The binder covers a surface of the bacterial LexA repressor made up of the edge of its C-terminal β-strand and the neighboring loops and helices. In the starting design, an 84-residue minibinder, the first strand pairs with that edge through backbone hydrogen bonds, and a helix lies alongside. All structures and outcomes here are computed predictions, not measurements.

Target: MLTPTQDRALTFIRRYLKRRGYAPSLIEIAEGIGISSKGTAHRHVQALAEAGAIRLIAGRKRGIELVETAQASKLSLPLLGAIAAGQPIEAIPGQDRLDLADYLLGDNRYALQVKGDSMIGIGILDGDLVIIERCDTAEDNAIVVALIDDQEATLKRLRRLKSGRIKLIAENPDIPPMIYAAKRVRIQGVLVCQLRRYQ

Starting design: SSSSSSSKVPLLLRIREGKKMRFFLIEIDPDKLNGDDDDDDDAAYEVVANQEIDEEDNDENAEEVIKLMEEIVEELKEEEEEEQ

A model of the two together, with the target as the first chain:
Amino acid sequence: MLTPTQDRALTFIRRYLKRRGYAPSLIEIAEGIGISSKGTAHRHVQALAEAGAIRLIAGRKRGIELVETAQASKLSLPLLGAIAAGQPIEAIPGQDRLDLADYLLGDNRYALQVKGDSMIGIGILDGDLVIIERCDTAEDNAIVVALIDDQEATLKRLRRLKSGRIKLIAENPDIPPMIYAAKRVRIQGVLVCQLRRYQ
Amino acid sequence: SSSSSSSKVPLLLRIREGKKMRFFLIEIDPDKLNGDDDDDDDAAYEVVANQEIDEEDNDENAEEVIKLMEEIVEELKEEEEEEQ
Repeated sequence: MLTPTQDRALTFIRRYLKRRGYAPSLIEIAEGIGISSKGTAHRHVQALAEAGAIRLIAGRKRGIELVETAQASKLSLPLLGAIAAGQPIEAIPGQDRLDLADYLLGDNRYALQVKGDSMIGIGILDGDLVIIERCDTAEDNAIVVALIDDQEATLKRLRRLKSGRIKLIAENPDIPPMIYAAKRVRIQGVLVCQLRRYQ
Repeated sequence: SSSSSSSKVPLLLRIREGKKMRFFLIEIDPDKLNGDDDDDDDAAYEVVANQEIDEEDNDENAEEVIKLMEEIVEELKEEEEEEQ
């Protein structure tokens, strides 16, 4: 736990780094938190480093780095628990924070907006955002982005038939499955995430 | 709603992680997405609900989880309206 003065020093350092792109000097920290002693500012900075809030680079005048970036802070969720209607929600074991960057920004991923109703049976609706991991093959029953005859891509459940043909299955009972020769189908990726914003 | 510009925005996420599927309902605070607030260690969003299901479960379980989370969204809107 930081003291109030240490918290003010950390807040000043964080703000200065964000605005300037480089770390404040000890003199600037002292002025920014309203103390007249460079030695007192040095003590606070040392305490912040010992607490793990910053990292000091030896031999540099402006050698203060934040241990956590503002980007990581904005993408992390405090795990406060939740109320589900009629059921308890378990906390994520061993972690107090959810890091959305780890889920959304993985290597080789891109986003698409869903158009149409072919996947409503698994809760994917028109207008949803889906995150696709690029790949040219996928396991049976995966939800894939498939390009048919080099035309528009479609989002469907994949099934490979024993004949070598590809069955693309809509998750909508009103839409029949479609079967194609394998050479007509190019898999572009697999669904890894879906997002829906409510107004 | 004619609530203030600081109204929180509910967001549903469905994430496939290995053999598991995780659902989160979060609220995003648009006022906290800007980086000018120098004393704010709080995240710009809060987890309101989460549910995990195994990928081997049928997709009907996924639809049921989403319906439950949408009921929570409606409750959140009702609570916000009462606070105003």

The first candidate carries Leu12→Asn, Glu17→Tyr and Asp41→Ser. Leu12 pairs its backbone with target Arg196 and packs against Arg196 and Tyr198, while Glu17 and Asp41 graze target Tyr103 and Arg14, respectively. The set is predicted to impair binding severely. No reliable pose emerges, possibly because asparagine offers less nonpolar surface and suits a strand poorly.

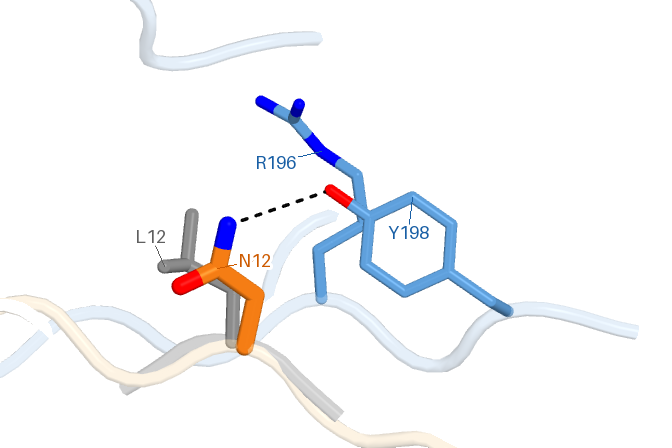
Leu12→Asn beside target Arg196 and Tyr198, with the old side chain gray, the new one orange and target residues blue. Dashes in these pictures mark polar contacts in a single prediction; a bond that most other predictions lack is treated as absent in the text.

Leu12→Phe alters the same contact with target Arg196 and Tyr198, and is predicted to be neutral. The pose shifts but keeps both the packing and the backbone bond, suggesting room for a ring without any reward for it.

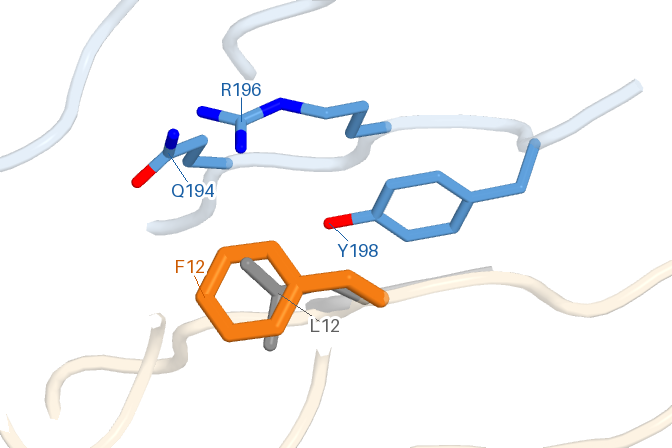
Leu12→Phe with target Gln194, Arg196 and Tyr198.

Glu46→Leu, Ile66→Leu and Glu71→Gly come together. Ile66 rests on target Gly123, and neither glutamate has a steady partner. The predicted effect is deleterious. Leu66 keeps its contact and Leu46 reaches target Leu80, so their packing does not explain the loss; glycine may destabilize the binder's helix.

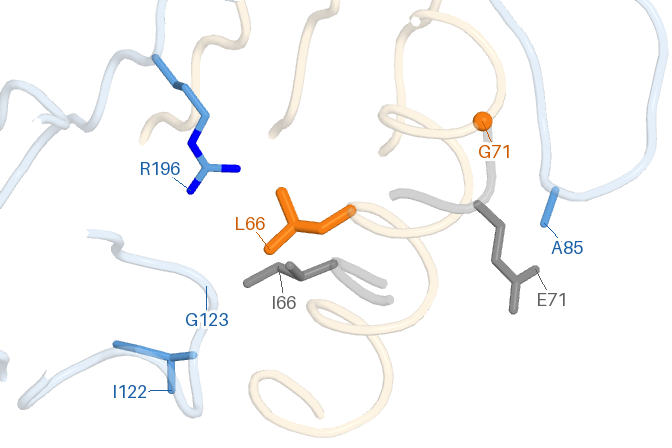
Ile66→Leu and Glu71→Gly with target Ala85, Ile122, Gly123 and Arg196.

The next candidate combines Leu12→Ala, Leu13→Glu and Glu46→Gln. Leu12 lies on target Arg196 and Tyr198, Leu13 on target Leu104 and Leu195, and Glu46 is free. Binding is predicted to be greatly impaired, with no dependable pose. A charge in the hydrophobic surroundings of Leu13 is a plausible cause, as is shortening Leu12.

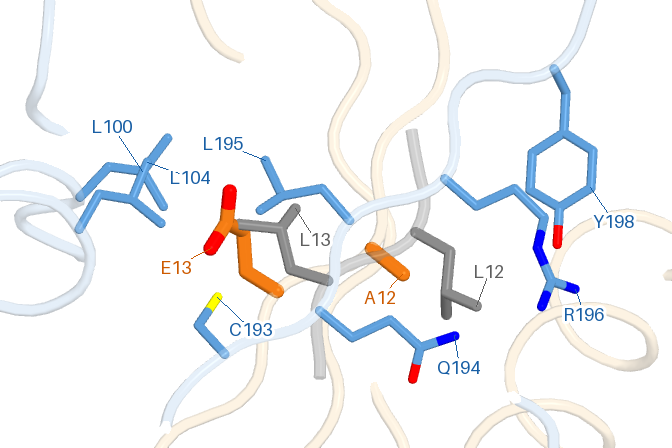
Leu12→Ala and Leu13→Glu laid onto the earlier pose, near target Leu104, Leu195, Arg196 and Tyr198.

Glu46→Tyr, in the binder's third strand, replaces a residue with no lasting target contact. It is predicted to leave binding essentially unchanged. The ring meets target Ile57, but the shifted pose brings binder Lys8 near the like-charged target Arg60, which may offset any gain.

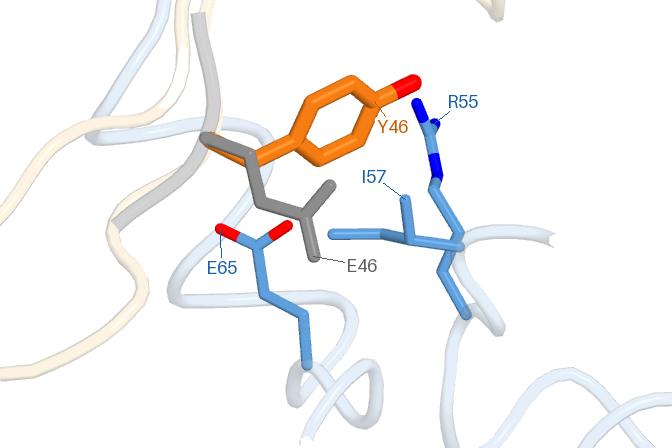
Glu46→Tyr near target Arg55, Ile57 and Glu65, with the old binder laid onto the new pose.

Glu17→Thr, Asn34→Trp and Val73→Ala affect a strand residue brushing target Tyr103, an unengaged loop residue and a helix residue packed against target Tyr198. Together they are predicted to be strongly deleterious. Trp34 only grazes target Lys74, and although Ala73 still touches Tyr198, binder Glu70 loses its hydrogen bond to that tyrosine. The helix may be less well seated.

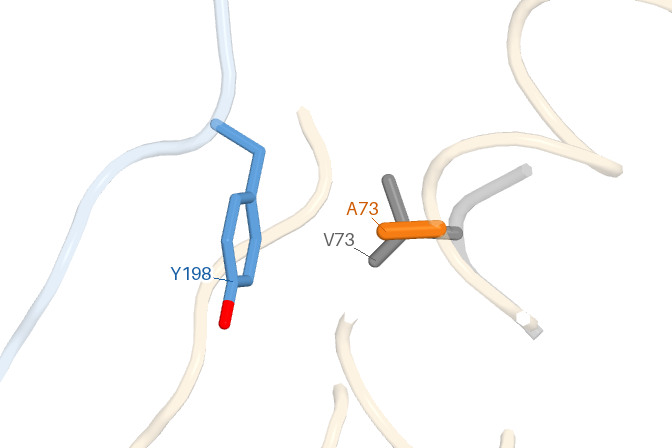
Val73→Ala beside target Tyr198.

Ile15→Ala, Arg16→Leu and Phe24→Glu replace strand residues that contact target Tyr103, Val192 and Leu98, respectively. This candidate is predicted to impair binding sharply and has no trustworthy pose. Trimming Ile15 and putting a charge in place of Phe24 could both undermine hydrophobic packing, though the substitutions cannot be judged separately.

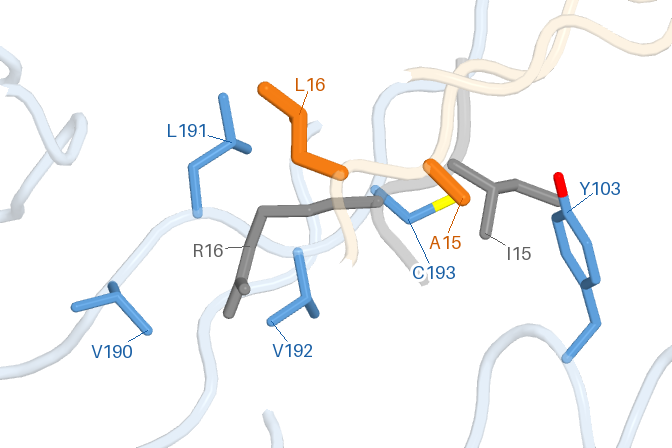
Arg16→Leu and Ile15→Ala with target Tyr103, Leu191, Val192 and Cys193.

Leu11→Arg, Arg16→Tyr and Tyr45→Phe change the side chains lying against target Arg197, Val192 and the Leu75/Leu100 pair, respectively. The prediction is neutral. Tyr16 adds packing with target Ile143 and Leu191, and Phe45 keeps both leucines. Arg11, however, puts a positive charge beside target Arg197, so a gain and a penalty may cancel.

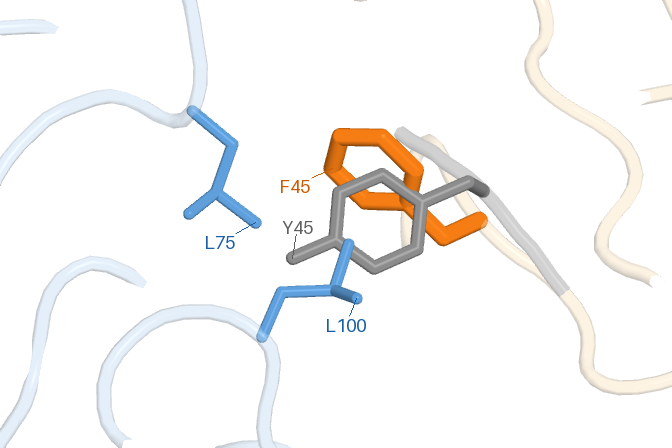
Tyr45→Phe near target Leu75 and Leu100, with the old binder laid onto the new pose.

Glu63→Trp, Leu68→Val and Glu70→Tyr all fall in the binder's helix. Glu63 skims target Ile120 and Gly121, Leu68 has no steady partner, and Glu70 forms a salt bridge with target Arg196 and a hydrogen bond with Tyr198. Predicted binding stays about level. Trp63 hydrogen-bonds to the backbone of Ile120 and Gly121 and covers target Gly123 and Leu125, perhaps compensating for the polar bonds lost with Glu70.

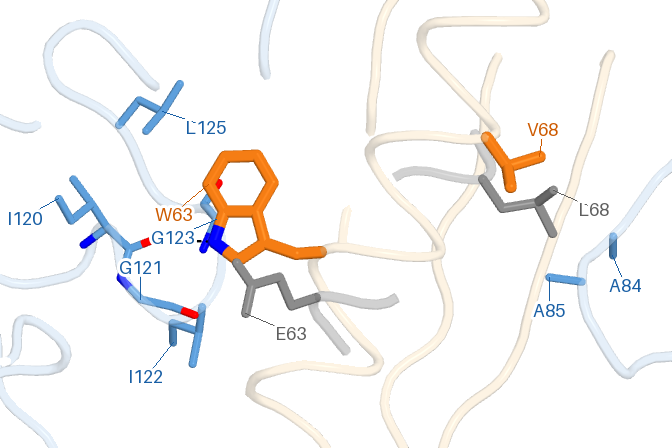
Glu63→Trp and Leu68→Val with target Ile120, Gly121, Gly123 and Leu125.

Another candidate carries Phe24→His, Ile26→Asn and Lys77→His. Phe24 sits against target Leu98, Ile26 has no persistent target contact, and Lys77 hydrogen-bonds to the backbone of target Gln199. The combination is predicted to be highly deleterious, leaving the binder's placement uncertain. A more polar second strand might disturb the binder's own core as well as the interface.

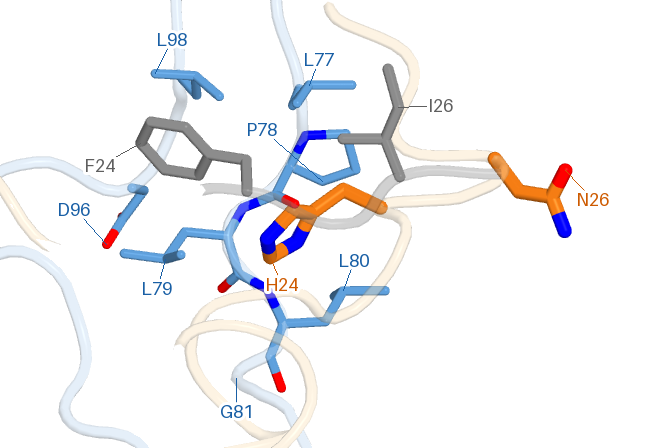
Phe24→His and Ile26→Asn laid onto the earlier pose, near target Leu77, Leu80 and Leu98.

Leu13→Phe and Ile15→Val accompany Ala43→Tyr, which lies in a loop clear of the target. Leu13 touches target Leu104 and Leu195, and Ile15 touches target Tyr103. No appreciable change in binding is predicted. Phe13 additionally reaches target Leu98, Leu100, Tyr103 and Cys193, and Val15 adds Cys193. This patch seems to accept different hydrophobic shapes without rewarding broader contact.

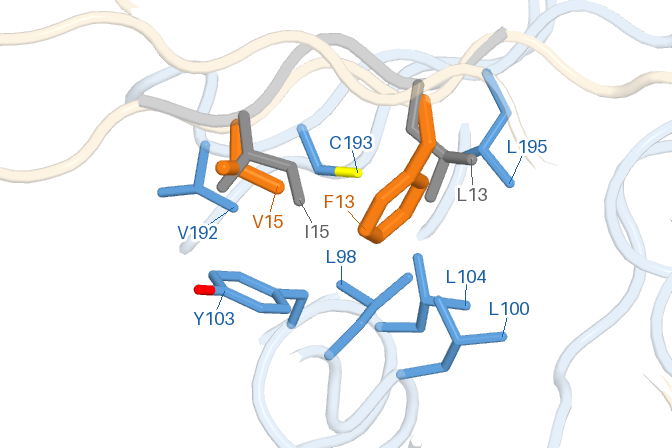
Leu13→Phe and Ile15→Val near target Tyr103, Cys193 and Leu195, with the old binder laid onto the new pose.

Arg16→Phe changes a first-strand residue that both packs against target Val192 and pairs with its backbone. The substitution is predicted to improve binding, and this candidate replaces the starting design as the best design so far. Phe16 keeps those interactions and adds target Leu191 and Cys193. An uncharged ring probably suits this nonpolar stretch better than arginine. Tyrosine packed similarly earlier, but its hydroxyl or the accompanying substitutions may have masked a benefit.

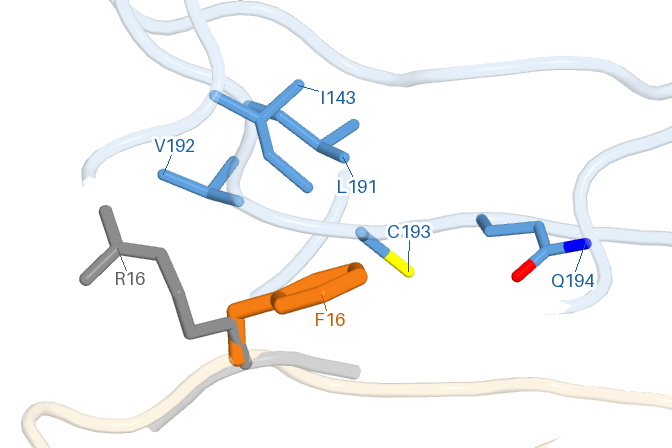
Arg16→Phe near target Leu191, Val192 and Cys193, with the old binder laid onto the new pose.

With Phe16 carried forward, Ala49→Asp alters a third-strand position that has no regular target partner. It is predicted to be neutral. Asp49 also stays off the target, which likely explains the tolerance, while binder Arg22 gains a hydrogen bond to target Gln95.

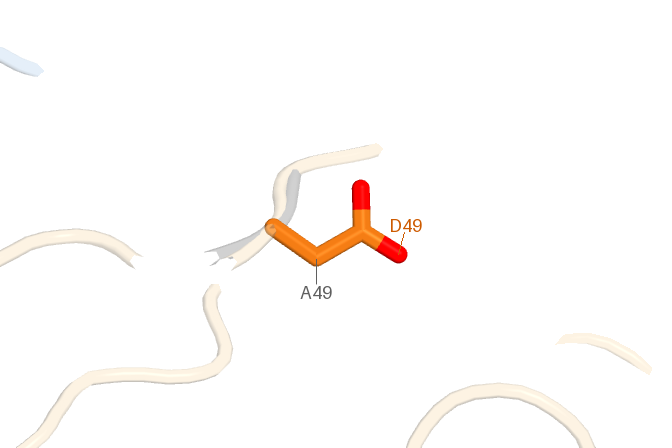
Ala49→Asp, with the old binder laid onto the new pose and no target residue close enough to draw.

Leu13→Asp, Ile66→Leu and Val73→Asp are next. Leu13 now lies against target Cys193 and Leu195, Ile66 against target Gly123, and Val73 against target Tyr198. A large impairment of binding is predicted, and no convincing complex forms. The likely problem is placing carboxylates at hydrophobic contacts, echoing the candidate that contained Glu13.

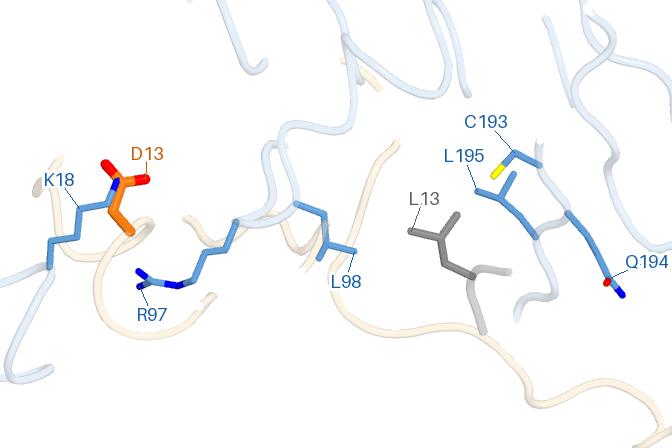
Leu13→Asp laid onto the earlier pose, near target Cys193, Gln194 and Leu195.

Leu68→Ala shortens a helix residue that makes no sustained contact with the target. Its predicted effect is neutral. Ala68 makes none either, consistent with a position that matters little to the interface.

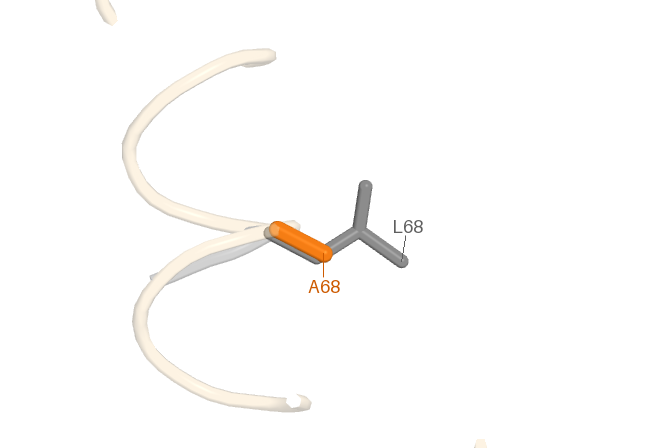
Leu68→Ala, with the old binder laid onto the new pose and no target residue within drawing range.

Asp39→Asn and Asn58→Asp, in loops without steady target contacts, are joined by Val47→Ile, at a strand position that lightly touches target Leu98. The trio is predicted to be beneficial and is carried forward into the best design so far. None of the new side chains holds a target contact, so the gain appears indirect and cannot be assigned to any one of them. In the shifted pose, binder Val9, Leu11 and Ile28 gain packing with target Ala84, Ile83 and Leu80, respectively. Binder Leu11 leaves target Leu195, and binder Asp59 leaves target Ile122 and the like-charged Glu171.

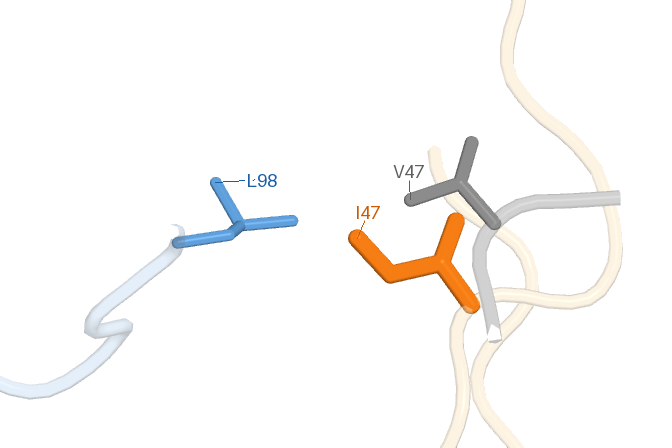
Val47→Ile beside target Leu98.

Tyr45→Arg replaces a third-strand ring that now rests on target Leu77. It is predicted to impair binding greatly. Arg45 scarcely reaches that leucine, and the packing just gained with target Leu80, Ile83 and Ala84 is lost. Since phenylalanine was tolerated here in an earlier combination, a ring probably steadies this pose in a way that a flexible, charged chain does not.

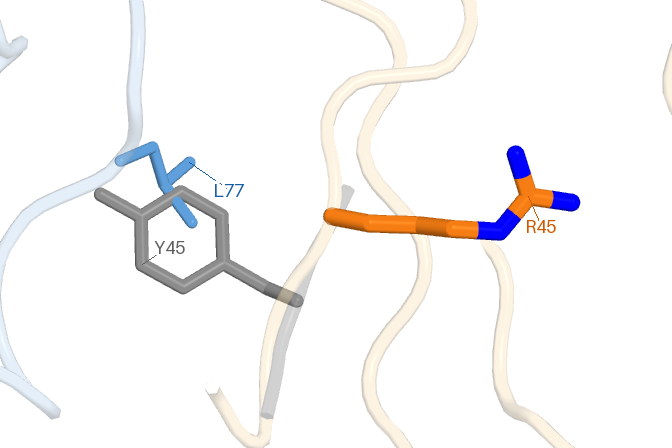
Tyr45→Arg beside target Leu77, with the old binder laid onto the new pose.

The best design overall carries Arg16→Phe, Asp39→Asn, Val47→Ile and Asn58→Asp, and is predicted to bind far better than the starting design.

Final design: SSSSSSSKVPLLLRIFEGKKMRFFLIEIDPDKLNGDDDNDDDAAYEIVANQEIDEEDDDENAEEVIKLMEEIVEELKEEEEEEQ

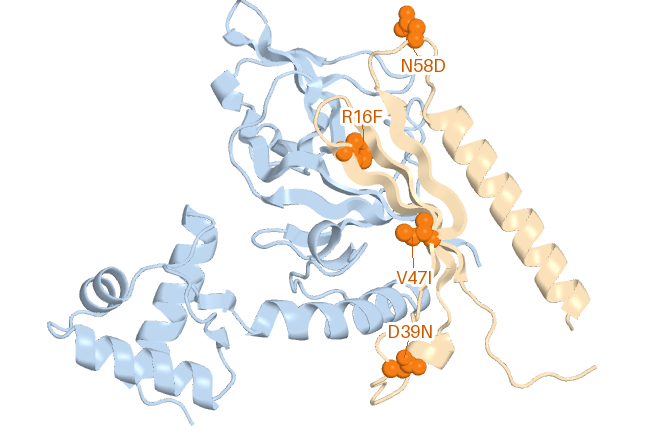
The final complex, with the target pale blue, the binder pale orange and side chains that differ from the start as orange spheres.

The predictions favor a binder whose first strand pairs with LexA's C-terminal strand, with backbone bonds from binder positions 10, 12, 14 and 16 to target Tyr198, Arg196, Gln194 and Val192. Along that binder strand they favor leucine or phenylalanine at 12 and 13, a branched hydrophobic residue at 15, and phenylalanine at 16. Elsewhere they favor an aromatic ring at 45 and nonpolar residues at 9, 11 and 28 against target Leu80, Ile83 and Ala84. The binder's helix completes the interface, with Ile66 on target Gly123, Glu70 bonded to target Arg196 and Tyr198, and Val73 against that tyrosine. Binder positions 49 and 68 appear tolerant. The predictions argue against arginine at 45 and, less certainly because these substitutions came in groups, against small or polar residues at 12, 13, 15, 24, 26 and 73, and glycine within the helix.